Mutating a nanobody against Bacillus subtilis YxkA

The target is the uncharacterized protein YxkA from Bacillus subtilis.

Target sequence: MNIYVEANPYLHDKYSKYADEKYKREGNPFVSFPIHFDDIPSGAKTLALTFIDHDAIPVCGFSWIHWTAANIPAYIGELPEHASEERQDLMIQGQNSFASPLAGSNDPKVIHQYCGPTPPDKDHAYTLTVYALDAELNLQPGFYLNELYQEMKEHILAETSIELLARV

Starting nanobody: EVQLVESGGGVVQPGRSLRLSCAASGFTLSDYEMHWVRQAPGKGLEWIGNIFFSGRTKYNPSLKSLVTISRDDSTNTLYLQMNSLRAEDTAIYYCARENYSPSAEDRLGYWGKGTLVTVSS

Co-folded model of the target and the binder:
Amino acid sequence: MNIYVEANPYLHDKYSKYADEKYKREGNPFVSFPIHFDDIPSGAKTLALTFIDHDAIPVCGFSWIHWTAANIPAYIGELPEHASEERQDLMIQGQNSFASPLAGSNDPKVIHQYCGPTPPDKDHAYTLTVYALDAELNLQPGFYLNELYQEMKEHILAETSIELLARV
Amino acid sequence: EVQLVESGGGVVQPGRSLRLSCAASGFTLSDYEMHWVRQAPGKGLEWIGNIFFSGRTKYNPSLKSLVTISRDDSTNTLYLQMNSLRAEDTAIYYCARENYSPSAEDRLGYWGKGTLVTVSS
Repeated sequence: MNIYVEANPYLHDKYSKYADEKYKREGNPFVSFPIHFDDIPSGAKTLALTFIDHDAIPVCGFSWIHWTAANIPAYIGELPEHASEERQDLMIQGQNSFASPLAGSNDPKVIHQYCGPTPPDKDHAYTLTVYALDAELNLQPGFYLNELYQEMKEHILAETSIELLARV
Repeated sequence: EVQLVESGGGVVQPGRSLRLSCAASGFTLSDYEMHWVRQAPGKGLEWIGNIFFSGRTKYNPSLKSLVTISRDDSTNTLYLQMNSLRAEDTAIYYCARENYSPSAEDRLGYWGKGTLVTVSS
């Protein structure tokens, strides 16, 4: 299984810190990047994804969750640009770290969707992981990452990670 | 109502080029992954290629140098350009919309009626 996101070498500004203000809510970029999928395992029914900043650990003490989604059709080929908000018919989405007391958002369009990179101190590498699953997961919108991991248990056919750079 | 109507088929000489059209109604083409598939007389279905939401394309490796898929969003029309046609390219050509079914047999849920291309000297 292969995944591809266009970057040169940084994730395009539309999806990150230097996006135009019309593409931000509460200072957070909300336009999700396209993702291309290839060589999905036979028997896969759904995809799930996580988008996590491990380079946030020196900043705030823990990894920062930017996006989680599940029940994506396994043979979709790609998620289009802005799918997190405009193609919610293609996925269910979890709660990200912007709901935490450190960020304090309560807007579902910030905390239950893609929320783009805004690295505060240096360039960060954001880890995009895609899981090919043999089942549709029993999750509700706004699910937590630990619930996603529990539901994926024993259903993972393939797992692929890439790192996406975002500039300070 | 979802409809797909292929056109541009007919009898064509070997070595010539042909462009097929697929007019879509009842949905926006760019909101779905679209495919071209063909069936030669007495044979199974052969996947030609697809076009993604972004306009990117993927092709059957055996046909990659001979075909091009494109889309005109202003007319909601999908195209298949075929070059250097051979007798073995004689088939009914279908456009189809991705259904995202877990079953491979049901992946393409909406099909056109097809357009016949006959490559004959």

All structures and effects described here are predictions from a structural model, plausible but untested by experiment.

1. Q: What does D31Y+E33S+P102L+R107G do to the starting design? Binder D31 has a backbone hydrogen bond with target R87, and E33 packs on target I76 and bonds to the backbone of G77 and E78. Binder P102 and R107 rest against target K45 and Y75, respectively.
A: Predicted affinity barely moves, so the starting design remains the current lead. The pose shifts: Y31 keeps the bond and L102 meets target T46, P73 and E136, but S33 and G107 lose contact, and binder K58 loses its salt bridge to target D38. Gains and losses may cancel.

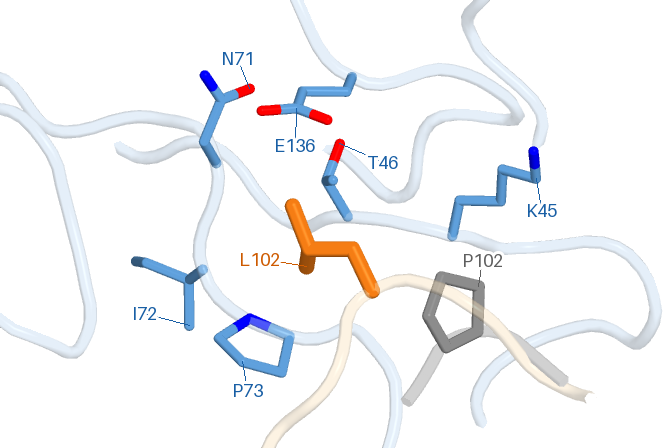
P102L near target K45, T46, P73 and E136, with the earlier binder overlaid (old side chain gray, new one orange, target residues blue). Throughout, dashed lines are the polar contacts of just the one model drawn; the text follows the consensus of the predictions, so the two can differ.

2. Q: What about E98M+S103G, at two CDR3 positions with no steady target contact?
A: The predicted effect is neutral, and neither mutation is kept. M98 and binder A104 pack on target Y75, which also bonds to the backbone of binder N99 and S101. G103 forms a backbone-to-backbone hydrogen bond with target K45 as binder P102 leaves it. The contacts do not explain the lack of gain.

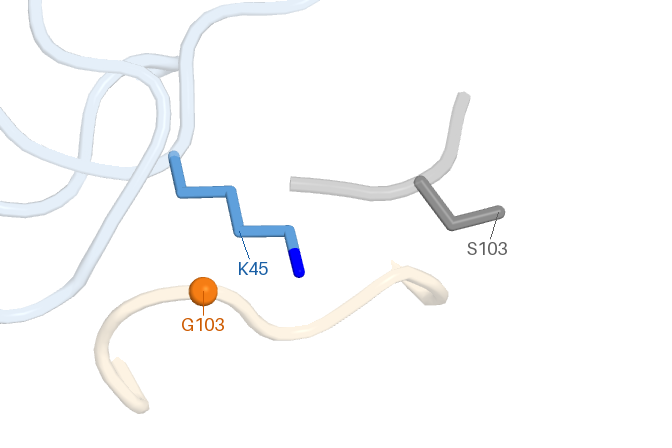
S103G beside target K45, with the earlier binder overlaid.

3. Q: How does E98L fare alone, replacing that same glutamate?
A: Predicted affinity falls, and the mutant is dropped. The model cannot place it with confidence. Since methionine is tolerated alongside S103G, leucine's branched shape may matter more than the lost charge.

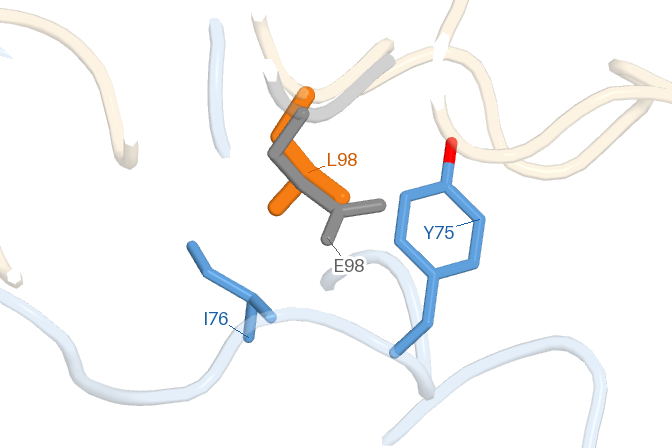
E98L near target Y75 and I76.

4. Q: What follows from D31E+S103G? D31 in CDR1 bonds through its backbone to target R87, while S103 has no steady partner.
A: Predicted affinity holds level, and the current lead stays. E31 keeps the bond, as expected of a backbone contact. G103 bonds to the backbone of target K45 and binder R107 to that of Y75. Binder P102 trades target K45 for E136, and Y100 leaves target I76, apparently an even exchange overall.

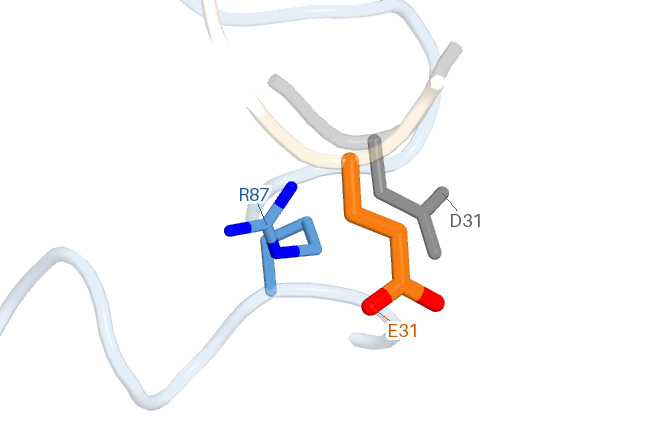
D31E beside target R87.

5. Q: What does S101G+P102L do in CDR3, where S101 only grazes target Y75 and P102 lies against target K45?
A: There is little change in predicted affinity, and the pair is set aside. L102 covers target P73 and E136, while the backbones of binder G101 and Y100 bond to target Y75. Y100 loses target P73, so leucine may partly be taking over existing packing.

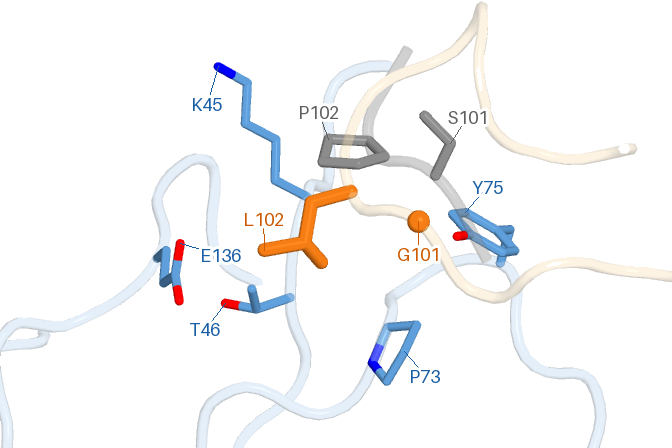
S101G+P102L near target K45, P73, Y75 and E136, with the earlier binder overlaid.

6. Q: And F53V+Y100K+P102D+R107V? F53 in CDR2 packs on target I76, E78 and P80, with a backbone bond to E78. In CDR3, Y100 touches target P73 and I76, P102 target K45, and R107 target Y75.
A: Predicted affinity decreases sharply, and the mutant is discarded. No reliable pose emerges. Removing two aromatic rings from a largely nonpolar patch is a likely cause, though no single mutation can be blamed.

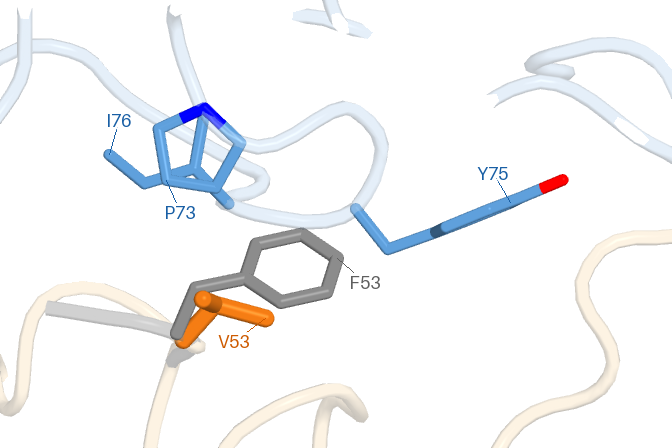
F53V with target P73, Y75 and I76, the earlier binder overlaid.

7. Q: What comes of D31E+E33G+N99I+S103G? D31 bonds to target R87, and E33 touches target I76 and the backbone of G77 and E78. N99 and S103 make no lasting contact.
A: Predicted affinity rises greatly, and this mutant becomes the current lead. E31 keeps its bond, G33 has no steady contact, and the backbones of I99 and G103 bond to target Y75 and E136, respectively. Binder F52 gains target I76, E98 gains target Y75, and binder R56 replaces K58 in the salt bridge to target D38. D31E+S103G is neutral alone, which points to E33G, N99I or the combination. Glycine may make room for the neighboring loops to settle.

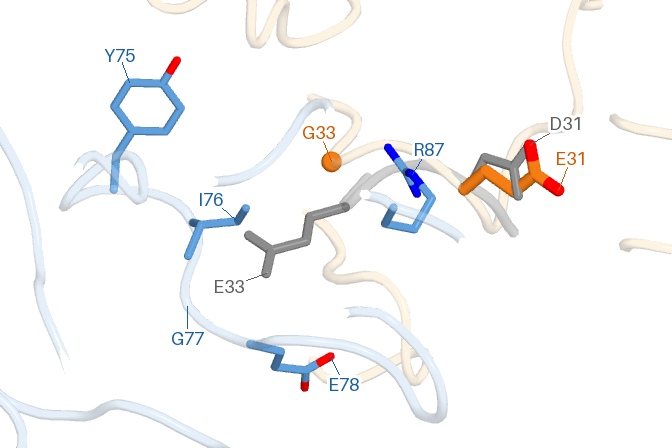
E33G+D31E with target Y75, I76, G77, E78 and R87.

8. Q: How does this lead respond to F52I+R107V? F52 lies across target I76, G77 and E78, and R107 packs on target Y75 and bonds to its backbone.
A: The predicted effect is strongly negative, so both mutations are dropped. The binder's placement becomes uncertain. A flat ring probably fits over target G77 better than branched isoleucine does, but the short valine may contribute too.

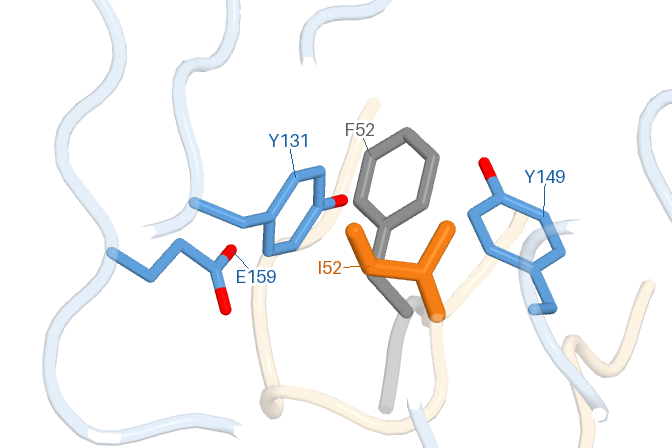
F52I with target Y131, Y149 and E159, the earlier binder overlaid.

9. Q: What about R56H+E98L+I99A+Y100D? R56 forms salt bridges with target D38 and E78. Binder E98, I99 and Y100 all engage target Y75, and Y100 also reaches target I76 and L90.
A: Predicted affinity falls steeply, leaving the current lead in place. The model finds no convincing arrangement. Histidine probably cannot sustain the salt bridges, aspartate brings charge to a nonpolar patch, and E98L is unfavorable in the starting design. Their shares cannot be separated.

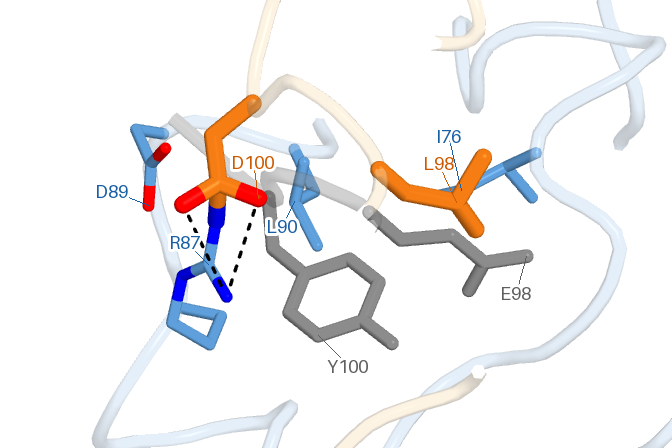
Y100D+E98L with target I76, R87, D89 and L90, the earlier binder overlaid.

10. Q: What does F52Y do, adding a hydroxyl to the ring over target I76, G77 and E78?
A: Predicted affinity increases slightly, and Y52 joins the current lead. It keeps the same partners, while binder F53 gains target L90 and R56 gains target H36. A small adjustment of CDR2 may account for the difference.

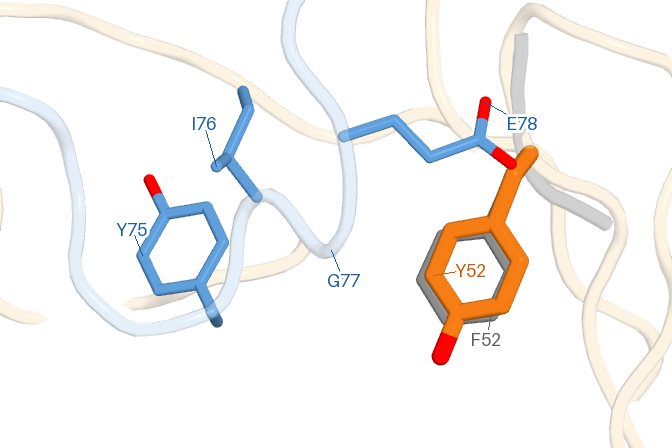
F52Y beside target Y75, I76, G77 and E78.

11. Q: What happens with F53R+G103R? F53 sits against target I76, E78, P80 and L90, and the backbone of G103 bonds to target E136.
A: A large decrease in predicted affinity rules this mutant out. Its pose is unreliable. Charged arginine likely suits the ring's mostly nonpolar surroundings poorly, and a long side chain at 103 could also disturb CDR3.

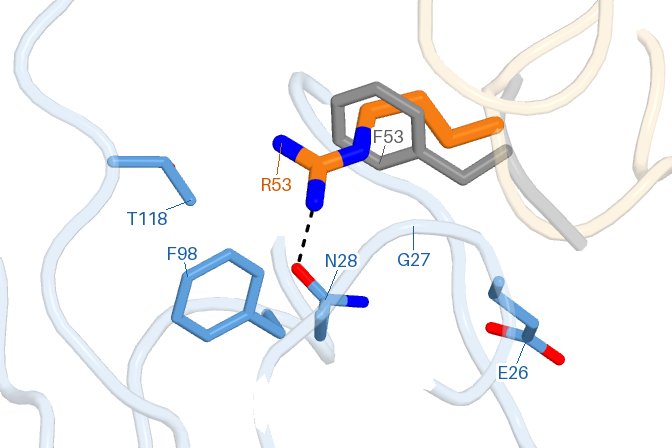
F53R with target E26, N28, F98 and T118, the earlier binder overlaid.

12. Q: How does R107M fare, given that R107 both packs on target Y75 and bonds to its backbone?
A: Predicted affinity is essentially unchanged, and R107 stays. Methionine keeps the packing without the hydrogen bond, and binder R56 leaves target H36. The charge and bond at 107 therefore seem dispensable.

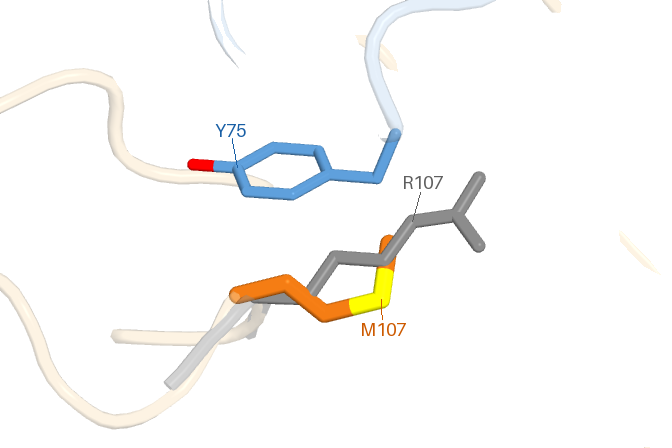
R107M beside target Y75.

13. Q: What does Y100I do, replacing the ring that touches target P73, Y75 and L90?
A: The predicted effect is negligible, so Y100 remains. I100 packs on target D89 and L90, binder S101 bonds to target Y75, and P102 meets target N71 and E136. Binder G103 loses its bond to E136, and R56 leaves target H36. CDR3 seems able to rearrange around another hydrophobic residue.

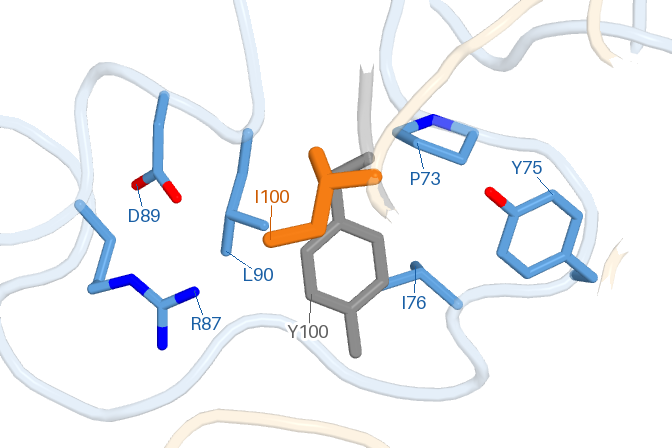
Y100I among target P73, Y75, I76, D89 and L90.

14. Q: And L29I+Y52F? Binder L29 has no steady contact, while Y52 covers target I76, G77 and E78.
A: Predicted affinity stays about the same, and the current lead is retained. I29 finds no partner, F52 keeps the packing, and binder R56 slips off target H36. This suggests that any advantage of the hydroxyl is marginal.

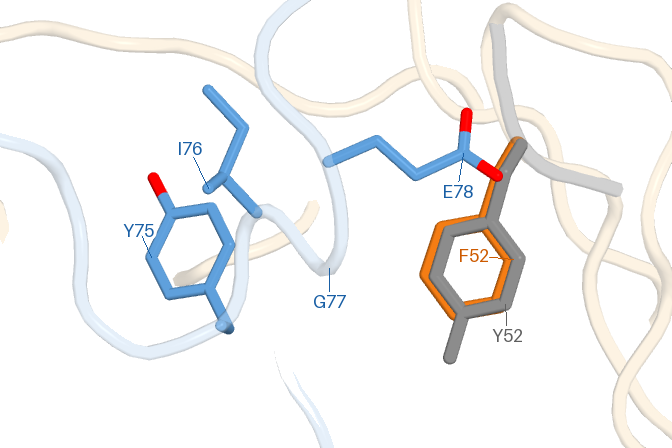
Y52F beside target Y75, I76, G77 and E78.

15. Q: What follows from F53E alone, at the ring that contacts target I76, E78, P80 and L90?
A: Predicted affinity falls a long way, and F53 stays. The model settles on no dependable pose. Here the loss belongs to one position: glutamate probably gives up hydrophobic packing while bringing a negative charge close to target E78.

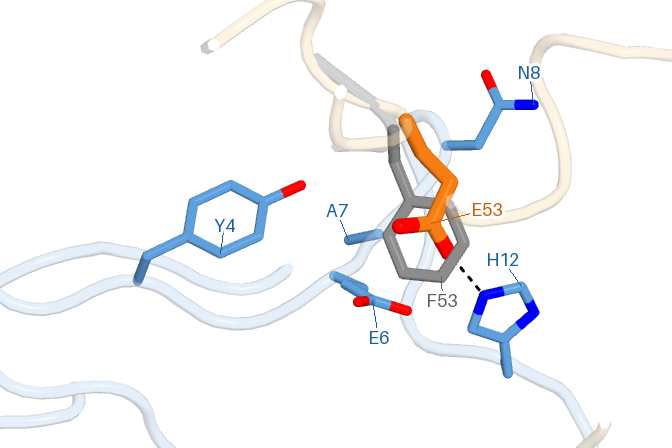
F53E with target Y4, E6, N8 and H12, the earlier binder overlaid.

16. Q: What about S101E+E105D, at two CDR3 positions without a steady target partner?
A: The predicted effect is positive, and both mutations enter the current lead. Neither new residue makes a lasting contact, and binder R56 loses target H36, so the contacts do not explain the gain. Altered loop shape or longer-range electrostatics might contribute.

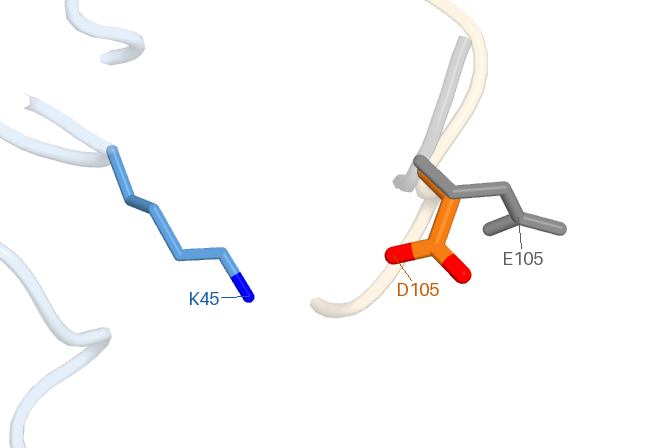
E105D with target K45.

17. Q: What does E31Q do, where E31 has a backbone bond with target R87?
A: Predicted affinity holds steady, and E31 is kept. Q31 makes the same bond, although binder R56 loses one to the backbone of target G77. Negative charge at 31 appears unnecessary.

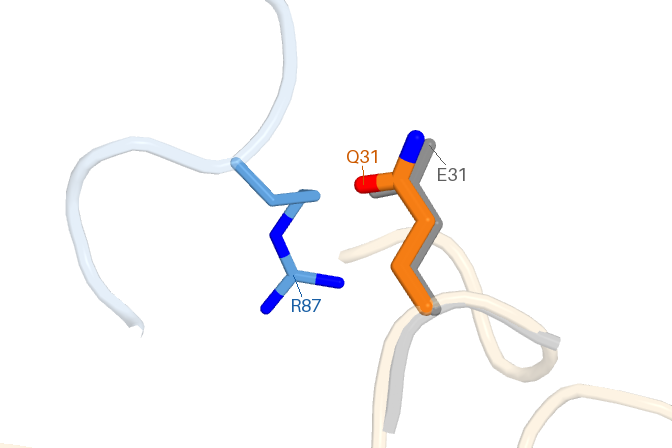
E31Q beside target R87.

18. Q: How does Y52R+F53A+S54Y+Y100F fare? Y52 and F53 together cover target I76, G77, E78, P80 and L90, S54 hydrogen-bonds to target E78, and Y100 touches target P73, Y75, I76 and L90.
A: Predicted affinity decreases greatly, and the mutant is not kept. Its position on the target is unresolved. Losing both original CDR2 rings and the small serine is a likelier cause than the conservative Y100F, though none is isolated.

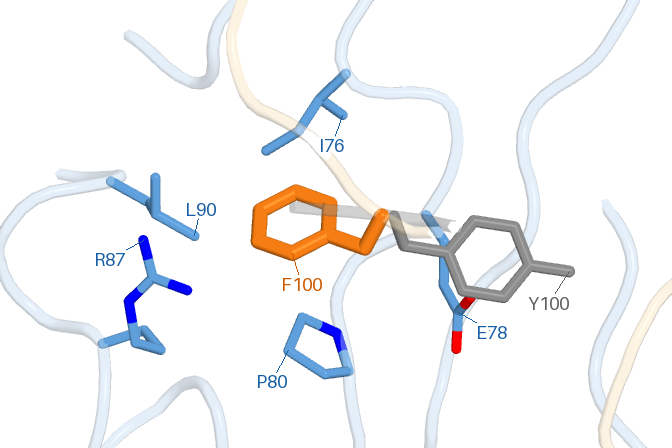
Y100F with target I76, E78, P80, R87 and L90, the earlier binder overlaid.

The best design overall is mutant 16, which carries D31E+E33G+F52Y+N99I+S101E+S103G+E105D and has far higher predicted affinity than the start.

Final nanobody: EVQLVESGGGVVQPGRSLRLSCAASGFTLSEYGMHWVRQAPGKGLEWIGNIYFSGRTKYNPSLKSLVTISRDDSTNTLYLQMNSLRAEDTAIYYCAREIYEPGADDRLGYWGKGTLVTVSS

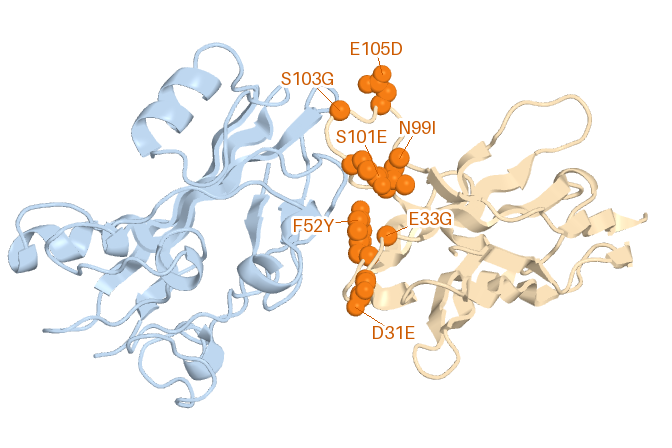
The final complex, with the target pale blue, the binder pale orange and side chains that differ from the start as orange spheres.

The predictions favor a binder that grips the target loop from P73 to P80, along with nearby L90. In CDR2, they favor tyrosine or phenylalanine at 52 and phenylalanine at 53 for packing, serine at 54 to hydrogen-bond with target E78, and arginine at 56 to pair with target D38 and E78. In CDR3, they favor contacts around target Y75: glutamate at 98, the backbone of 99, a hydrophobic residue at 100, and a long side chain such as arginine or methionine at 107.

Binder G33 and I99 are favored as part of a group with E31 and G103, and E101 and D105 as a pair. Position 31 tolerates varied side chains, probably because its backbone makes the contact. The predictions argue most directly against F53E and E98L, and also against combinations that replace the rings at 52, 53 or 100 with small or charged residues, or that pair F52I with R107V. Added contacts alone do not reliably raise predicted affinity.